# Fitting a minibinder to the strands and loops of a YcgL domain

How does a small helical protein grip a surface that is partly greasy and partly charged? On the YcgL domain-containing protein ENJ13_00210, from Gammaproteobacteria, the site combines β-strands bearing nonpolar and aromatic side chains with loops that expose charges and backbone groups. A binder has to cover the former without stranding the latter away from water.

The target sequence: MAVNCAVYKSERKPDYYLYLRRDAGQEDDLSSIPETLSSLLGELEFVMELELSEARKLAQADVVEVMRALHESGFYLQTPPKYETVNYIENSKL

The 82-residue starting minibinder: SREELEEAKRIFRRKYQRLADLVQEYQRTGSERVKEQIREILREIVEHLKKNGFDVPSEVRMIMNIDGLPEDVKRDLKRMAQ

Modelled complex:
Amino acid sequence: MAVNCAVYKSERKPDYYLYLRRDAGQEDDLSSIPETLSSLLGELEFVMELELSEARKLAQADVVEVMRALHESGFYLQTPPKYETVNYIENSKL
Amino acid sequence: SREELEEAKRIFRRKYQRLADLVQEYQRTGSERVKEQIREILREIVEHLKKNGFDVPSEVRMIMNIDGLPEDVKRDLKRMAQ
Repeated sequence: MAVNCAVYKSERKPDYYLYLRRDAGQEDDLSSIPETLSSLLGELEFVMELELSEARKLAQADVVEVMRALHESGFYLQTPPKYETVNYIENSKL
Repeated sequence: SREELEEAKRIFRRKYQRLADLVQEYQRTGSERVKEQIREILREIVEHLKKNGFDVPSEVRMIMNIDGLPEDVKRDLKRMAQ
């Protein structure tokens, strides 16, 4: 199973990245993420399109967790390594 | 193995933290010696990613977006990742 996403960088929060599910032929809808997350991240800069599968190894995230979040919520927030303690609001309610 | 993957991620996090600290120091000082240390840690990071089968293109693209990474260093990183 594979899922495509667009990766965005937050201008306000250094090293914060937003993965947004991207279905074939659709434009990204950045208004679809929770308002609290949008407020936290501020302006977003497109970084890349990425296809994820369990066969890919990510160094900064668990690919299975990212894929699950994309499937269930349509987005995943990656925080910097020194914030490895999960901010519950940023990952569960945003 | 799972143990090997988690160890490789832990090593990556230490190197990434080192990189972040050096970039911050370079931003404060403008030191060419610190810039060389940034190049060195980037070589280590790319080698570590390749050795452990991590997705190099995506990780490099994220590193390219670190605030304060010098343009000449970004060019060197692209070469390292090829």

At the start, binder helix 3 lay against the target's strands, near Y17, Y19, M48 and L50. Helix 1 and the loop before helix 3 met the target loop running from R56 to A61, and helix 1 also reached target D15 and P81.

A script chose the edits, all in the binder, and applied each set to the best design so far, called the parent. All structures and outcomes here were computed, not measured.

## Design 1: M62I and D67Y

In terms of predicted binding, M62I with D67Y was a large step backward from the parent. No reliable pose emerged. Binder M62, on helix 3, had rested against target Y17, Y19, M48 and Q78, while D67, in the following loop, had formed a salt bridge with target K9. Branched isoleucine lacks methionine's flexible reach and tyrosine lacks the charge, so either edit could have been responsible.

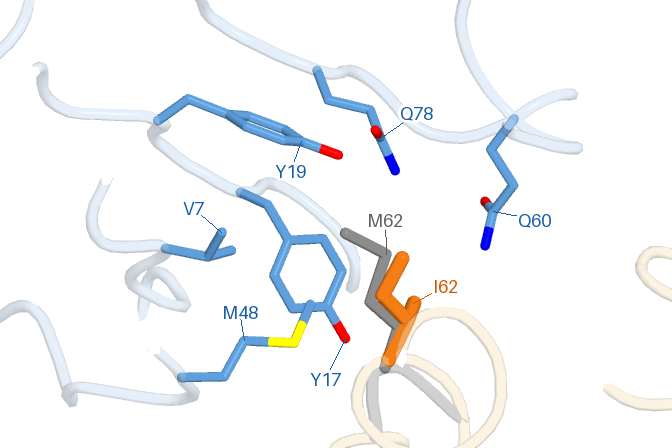
M62I laid onto the parent's pose near target Y17, Y19, M48 and Q78, with the old side chain gray, the new one orange and target residues blue. Only one of the repeated predictions is pictured each time, with dashes for its possible hydrogen bonds; the description keeps to bonds found in a majority of the models.

## Design 2: L5E and F54Q

Introducing L5E and F54Q sharply decreased the binder's predicted affinity. The complex could not be modelled with confidence. Binder L5, on helix 1, had leaned on target K57, and F54, in the loop before helix 3, had covered K57, L58 and A59. Both replacements were polar and probably removed useful nonpolar cover from this target loop.

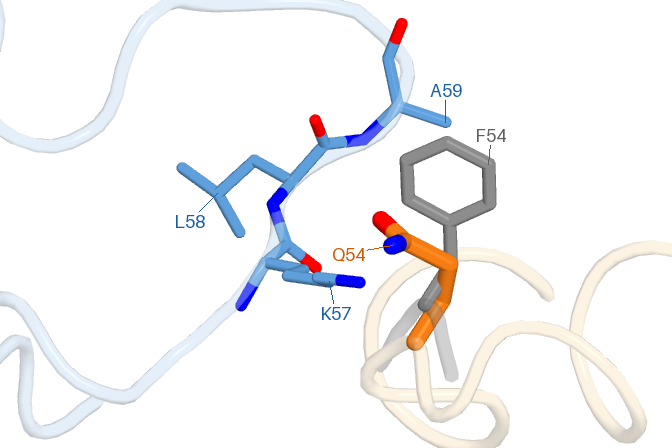
F54Q laid onto the parent's pose beside target K57, L58 and A59.

## Design 3: R13L and M62R

Once R13L and M62R were in the sequence, computed affinity was much lower. Again there was no trustworthy pose. Binder R13, on helix 1, had touched target P81. Arginine at 62 would have pushed a charge into methionine's largely nonpolar seat, a plausible cost, although the two edits could not be separated.

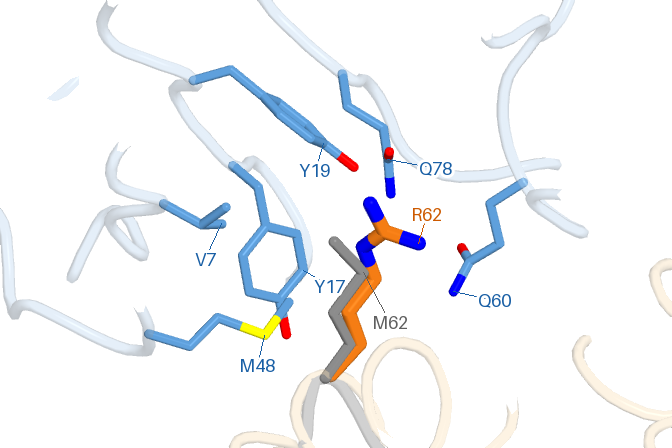
M62R laid onto the parent's pose among target V7, Y17, Y19 and M48.

## Design 4: Q17I and S58K

Predicted binding with Q17I and S58K worsened greatly. The binder found no convincing placement. Its Q17, on helix 1, had only grazed target K82, whereas S58, on helix 3, had sat against target M48 and L50. A long, charged lysine beside those greasy residues seemed the likelier culprit.

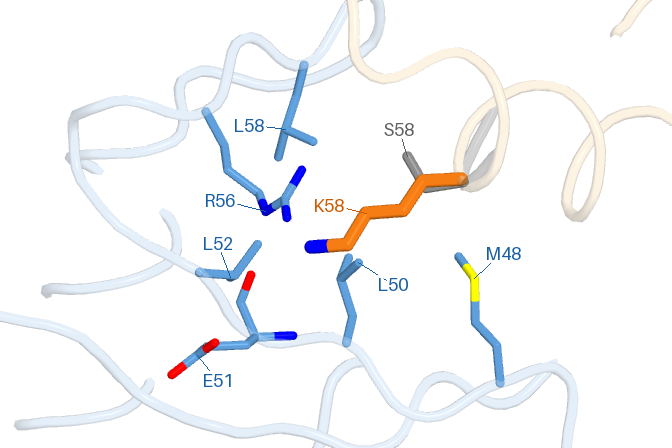
S58K laid onto the parent's pose near target M48, L50, R56 and L58.

## Design 5: S58V

In terms of predicted binding, S58V was a large improvement over the parent. Valine met the same target residues as serine, M48 and L50, and binder R61 gained a contact with target V47. The likely reason was a better chemical match: a compact hydrocarbon replaced a hydroxyl against a nonpolar patch. That reading also fitted the earlier result with lysine. This design became the parent.

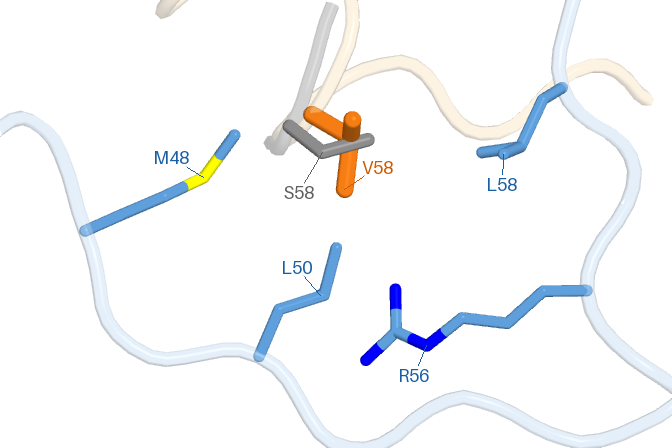
S58V beside target M48, L50, R56 and L58.

## Design 6: Q37E, P57F and V73I

Introducing Q37E, P57F and V73I left predicted affinity about the same. Binder positions 37 and 73, on helices 2 and 4, made no steady target contact before or after. On helix 3, F57 reached target M48 and L50, which proline had not. Binder V58 picked up target L58, while R61 lost target V47. More nonpolar contact brought no net benefit, and the parent was kept.

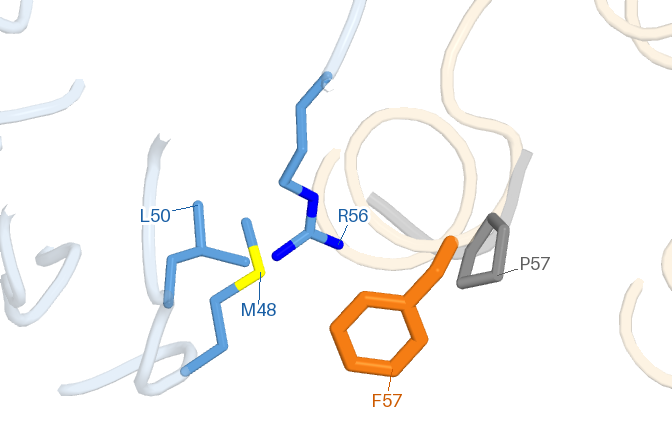
P57F near target M48, L50 and R56.

## Design 7: G53W and F54Y

With G53W and F54Y in the sequence, computed affinity was essentially unchanged. Tyrosine covered target K57, L58 and A59 as phenylalanine had, suggesting that this loop position accepted either ring. Tryptophan, like glycine, only brushed target K57. Helix 1 gained contacts with target P81 and K82 but lost the one between its L5 and target K57. Neither edit was retained.

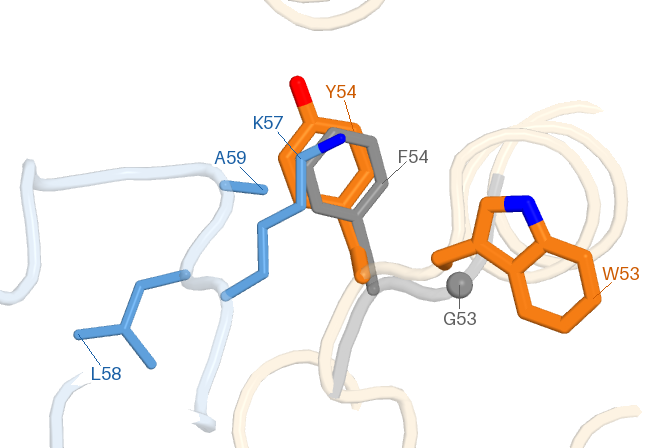
F54Y and G53W alongside target K57, L58 and A59.

## Design 8: K9G, Y16F and Q17W

Modelled binding with K9G, Y16F and Q17W worsened substantially. All three lay on helix 1. Binder K9 had lightly touched target L58, A59, A61 and D62, but glycine only skimmed A59, and it also tends to destabilize helices. Phenylalanine lacked the hydroxyl for Y16's hydrogen bond to target D15 and lost the contact with P81. W17 added target Y83 to glutamine's contact with K82, while binder M62 slipped from target Y19 and Q78. No single edit could be blamed.

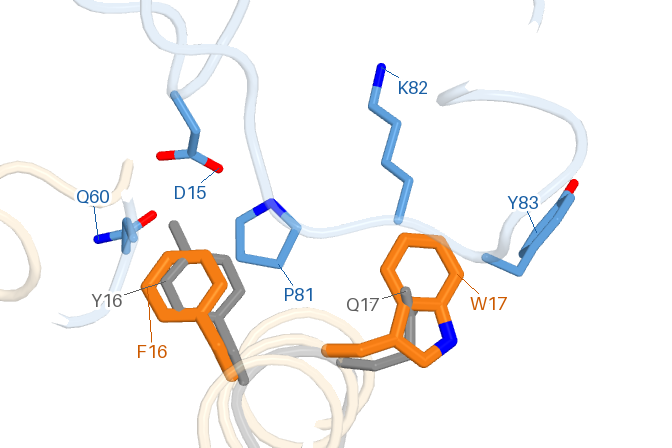
Q17W and Y16F near target D15, Q60, P81, K82 and Y83.

## Design 9: F12Y and R61E

In terms of predicted binding, F12Y with R61E was neither a gain nor a loss. On helix 1, Y12 kept phenylalanine's contacts with target A59 and Q60. On helix 3, E61 still touched target M48 but gave up arginine's packing and backbone hydrogen bond with V47. Other contacts shifted both ways, including a new hydrogen bond from binder Y16 to target Y17. Either R61 mattered little or the changes cancelled, and the parent stayed.

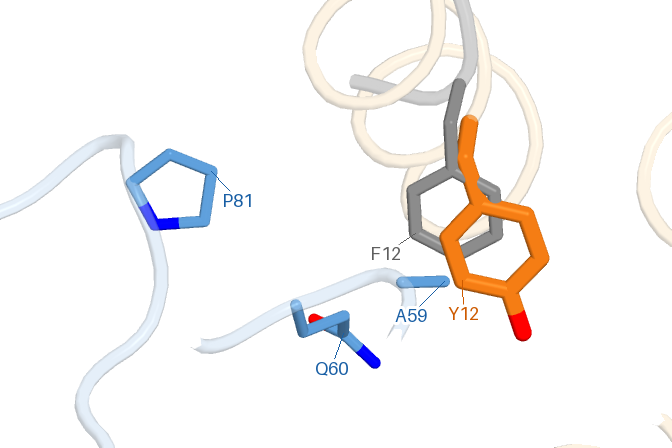
F12Y beside target A59, Q60 and P81.

## Design 10: Y16I and N65Y

Introducing Y16I and N65Y decreased predicted affinity. Isoleucine made no steady contact, forfeiting tyrosine's hydrogen bond to target D15 and its packing against P81. On helix 3, Y65 met target E45 and V47, whereas asparagine had touched target K9. Binder Q17, R61 and M62 also lost contacts. As in design 8, removing Y16 accompanied a decline, which hinted at its value without isolating it.

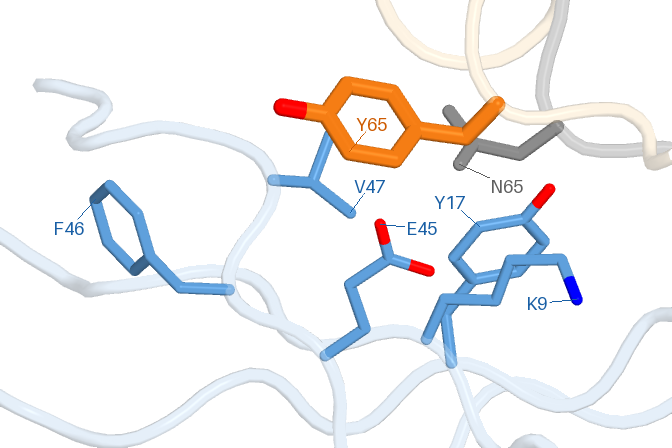
N65Y near target K9, Y17, E45 and V47.

## Design 11: A20L

Once A20L was in the sequence, computed affinity was roughly unchanged. On helix 1, alanine had just grazed target K82, and the longer leucine reached target D15. Binder N65 traded target K9 for V47, and V58 gained target L58. A hydrocarbon against a charged aspartate may offer little, and the edit was set aside.

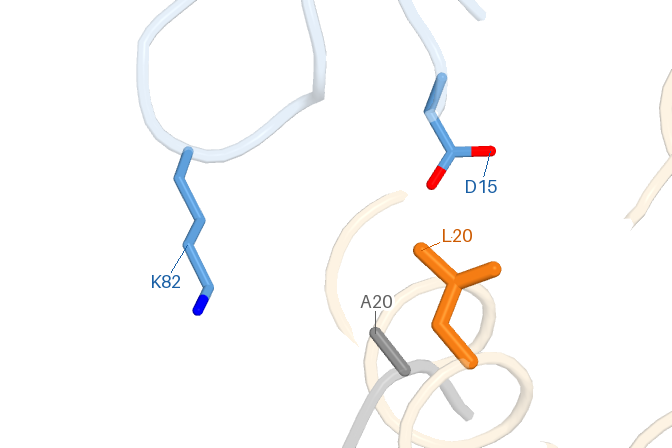
A20L near target D15 and K82.

## Design 12: F12P

Predicted binding with F12P worsened severely. Phenylalanine had lain against target A59 and Q60, but proline scarcely reached A59. Binder L5 lost target K57, and E59 lost its hydrogen bond to target Q60. New contacts, including a salt bridge from binder K9 to target D62, did not compensate. Proline both removed the ring that tyrosine had preserved and probably distorted helix 1, since it cannot donate a backbone hydrogen bond.

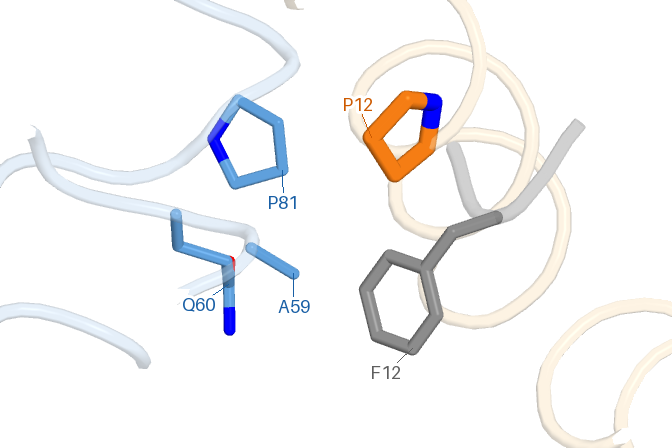
F12P beside target A59, Q60 and P81.

## Design 13: Q17A and G53D

In terms of predicted binding, Q17A with G53D was an improvement over the parent. Alanine touched target Y83 in place of glutamine's K82, and aspartate, like glycine, made only glancing contact with target K57. These contacts did not clearly explain the gain. Alanine may have steadied helix 1, or aspartate may have suited the positive charge around target R56 and K57. Both edits entered the new parent.

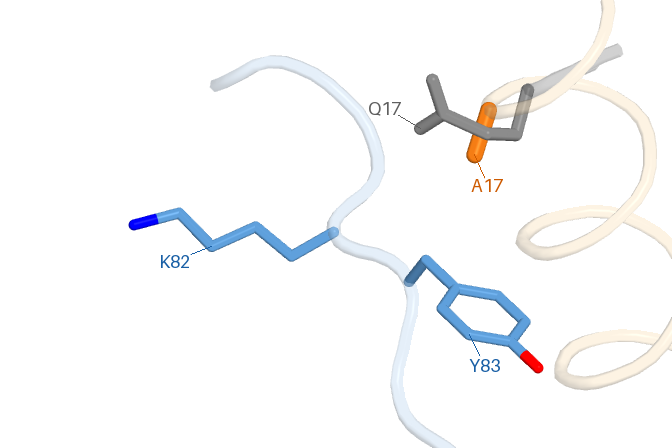
Q17A near target K82 and Y83.

## Design 14: F54D

Introducing F54D greatly decreased predicted affinity. Aspartate kept only target A59 from the K57, L58 and A59 stretch that phenylalanine had covered. Binder K9 gained a hydrogen bond to the backbone of target L58, and D55 packed against target R56, but neither made up the loss. Together with the glutamine and tyrosine variants, this single edit suggested that position 54 needed a broad ring, despite the positive charges nearby.

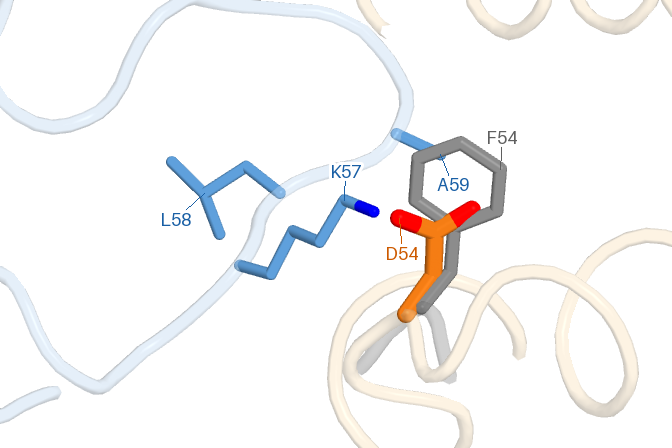
F54D beside target K57, L58 and A59.

## Design 15: F12Y, A20L and N65Q

With F12Y, A20L and N65Q in the sequence, computed affinity was higher. Y12 stayed on target A59 and Q60, and L20 reached target D15. Q65 retained the backbone hydrogen bond to target K9, while its longer side chain moved from that lysine to target Y17 and V47. Binder R13 gained a hydrogen bond to the backbone of target Q60, although E59 and M62 lost some contacts.

F12Y and A20L had appeared in neutral designs, making N65Q a tempting explanation. Those designs had a different parent, however, and glutamine was never tested alone. All three edits were carried forward.

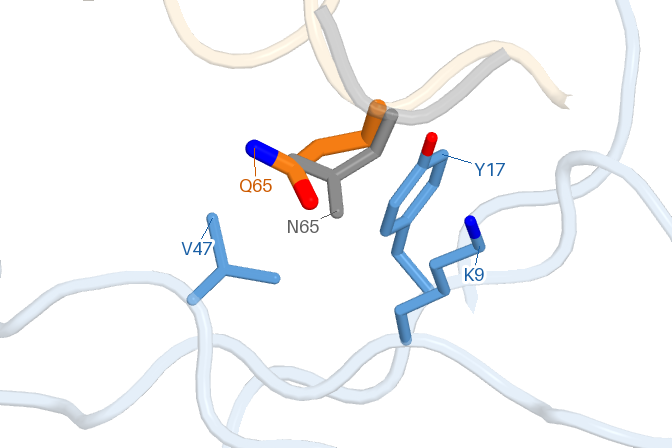
N65Q among target K9, Y17 and V47.

## Design 16: D67L

Modelled binding with D67L worsened dramatically. No dependable pose remained. Leucine is close to aspartate in size but cannot form its salt bridge with target K9, so the lost charge pair was the likely cause. Tyrosine had removed the same charge in design 1, which might account for that result even without M62I.

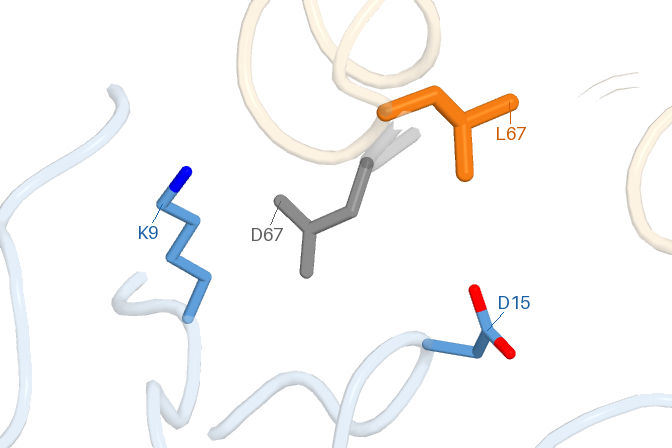
D67L near target K9 and D15.

## What this target wants from a binder

Design 15 was the best overall, with a confidently modelled interface and far better predicted binding than the start. It carried F12Y, Q17A, A20L, G53D, S58V and N65Q.

Its sequence: SREELEEAKRIYRRKYARLLDLVQEYQRTGSERVKEQIREILREIVEHLKKNDFDVPVEVRMIMQIDGLPEDVKRDLKRMAQ

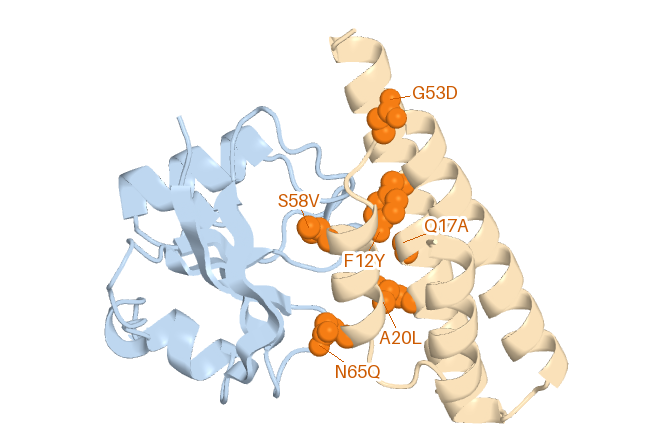
The final complex, with the target pale blue, the binder pale orange and side chains that differ from the start as orange spheres.

The predictions favored a compact nonpolar side chain at binder position 58, by target L50, and a negative charge at 67, facing target K9. They also favored aromatic rings at binder positions 12 and 54, covering the target loop from K57 to Q60. Single edits supported each of these preferences, and phenylalanine and tyrosine both appeared acceptable as the rings.

The evidence was less direct for keeping flexible M62 against target V7, Y17 and M48, and for keeping Y16 to hydrogen bond with target D15. Binder A17, D53, L20 and Q65 were favored only as parts of combinations. Binder D55 and E59 also bonded to the target loop but were never varied.

The predictions argued against proline at 12, small polar replacements at 54, removing the charge at 67 and, less certainly, positive charges at 58 or 62. Extra bulk at 53 or 57 brought no evident reward. Matching each side chain to its patch of the target appeared to matter more than adding contacts.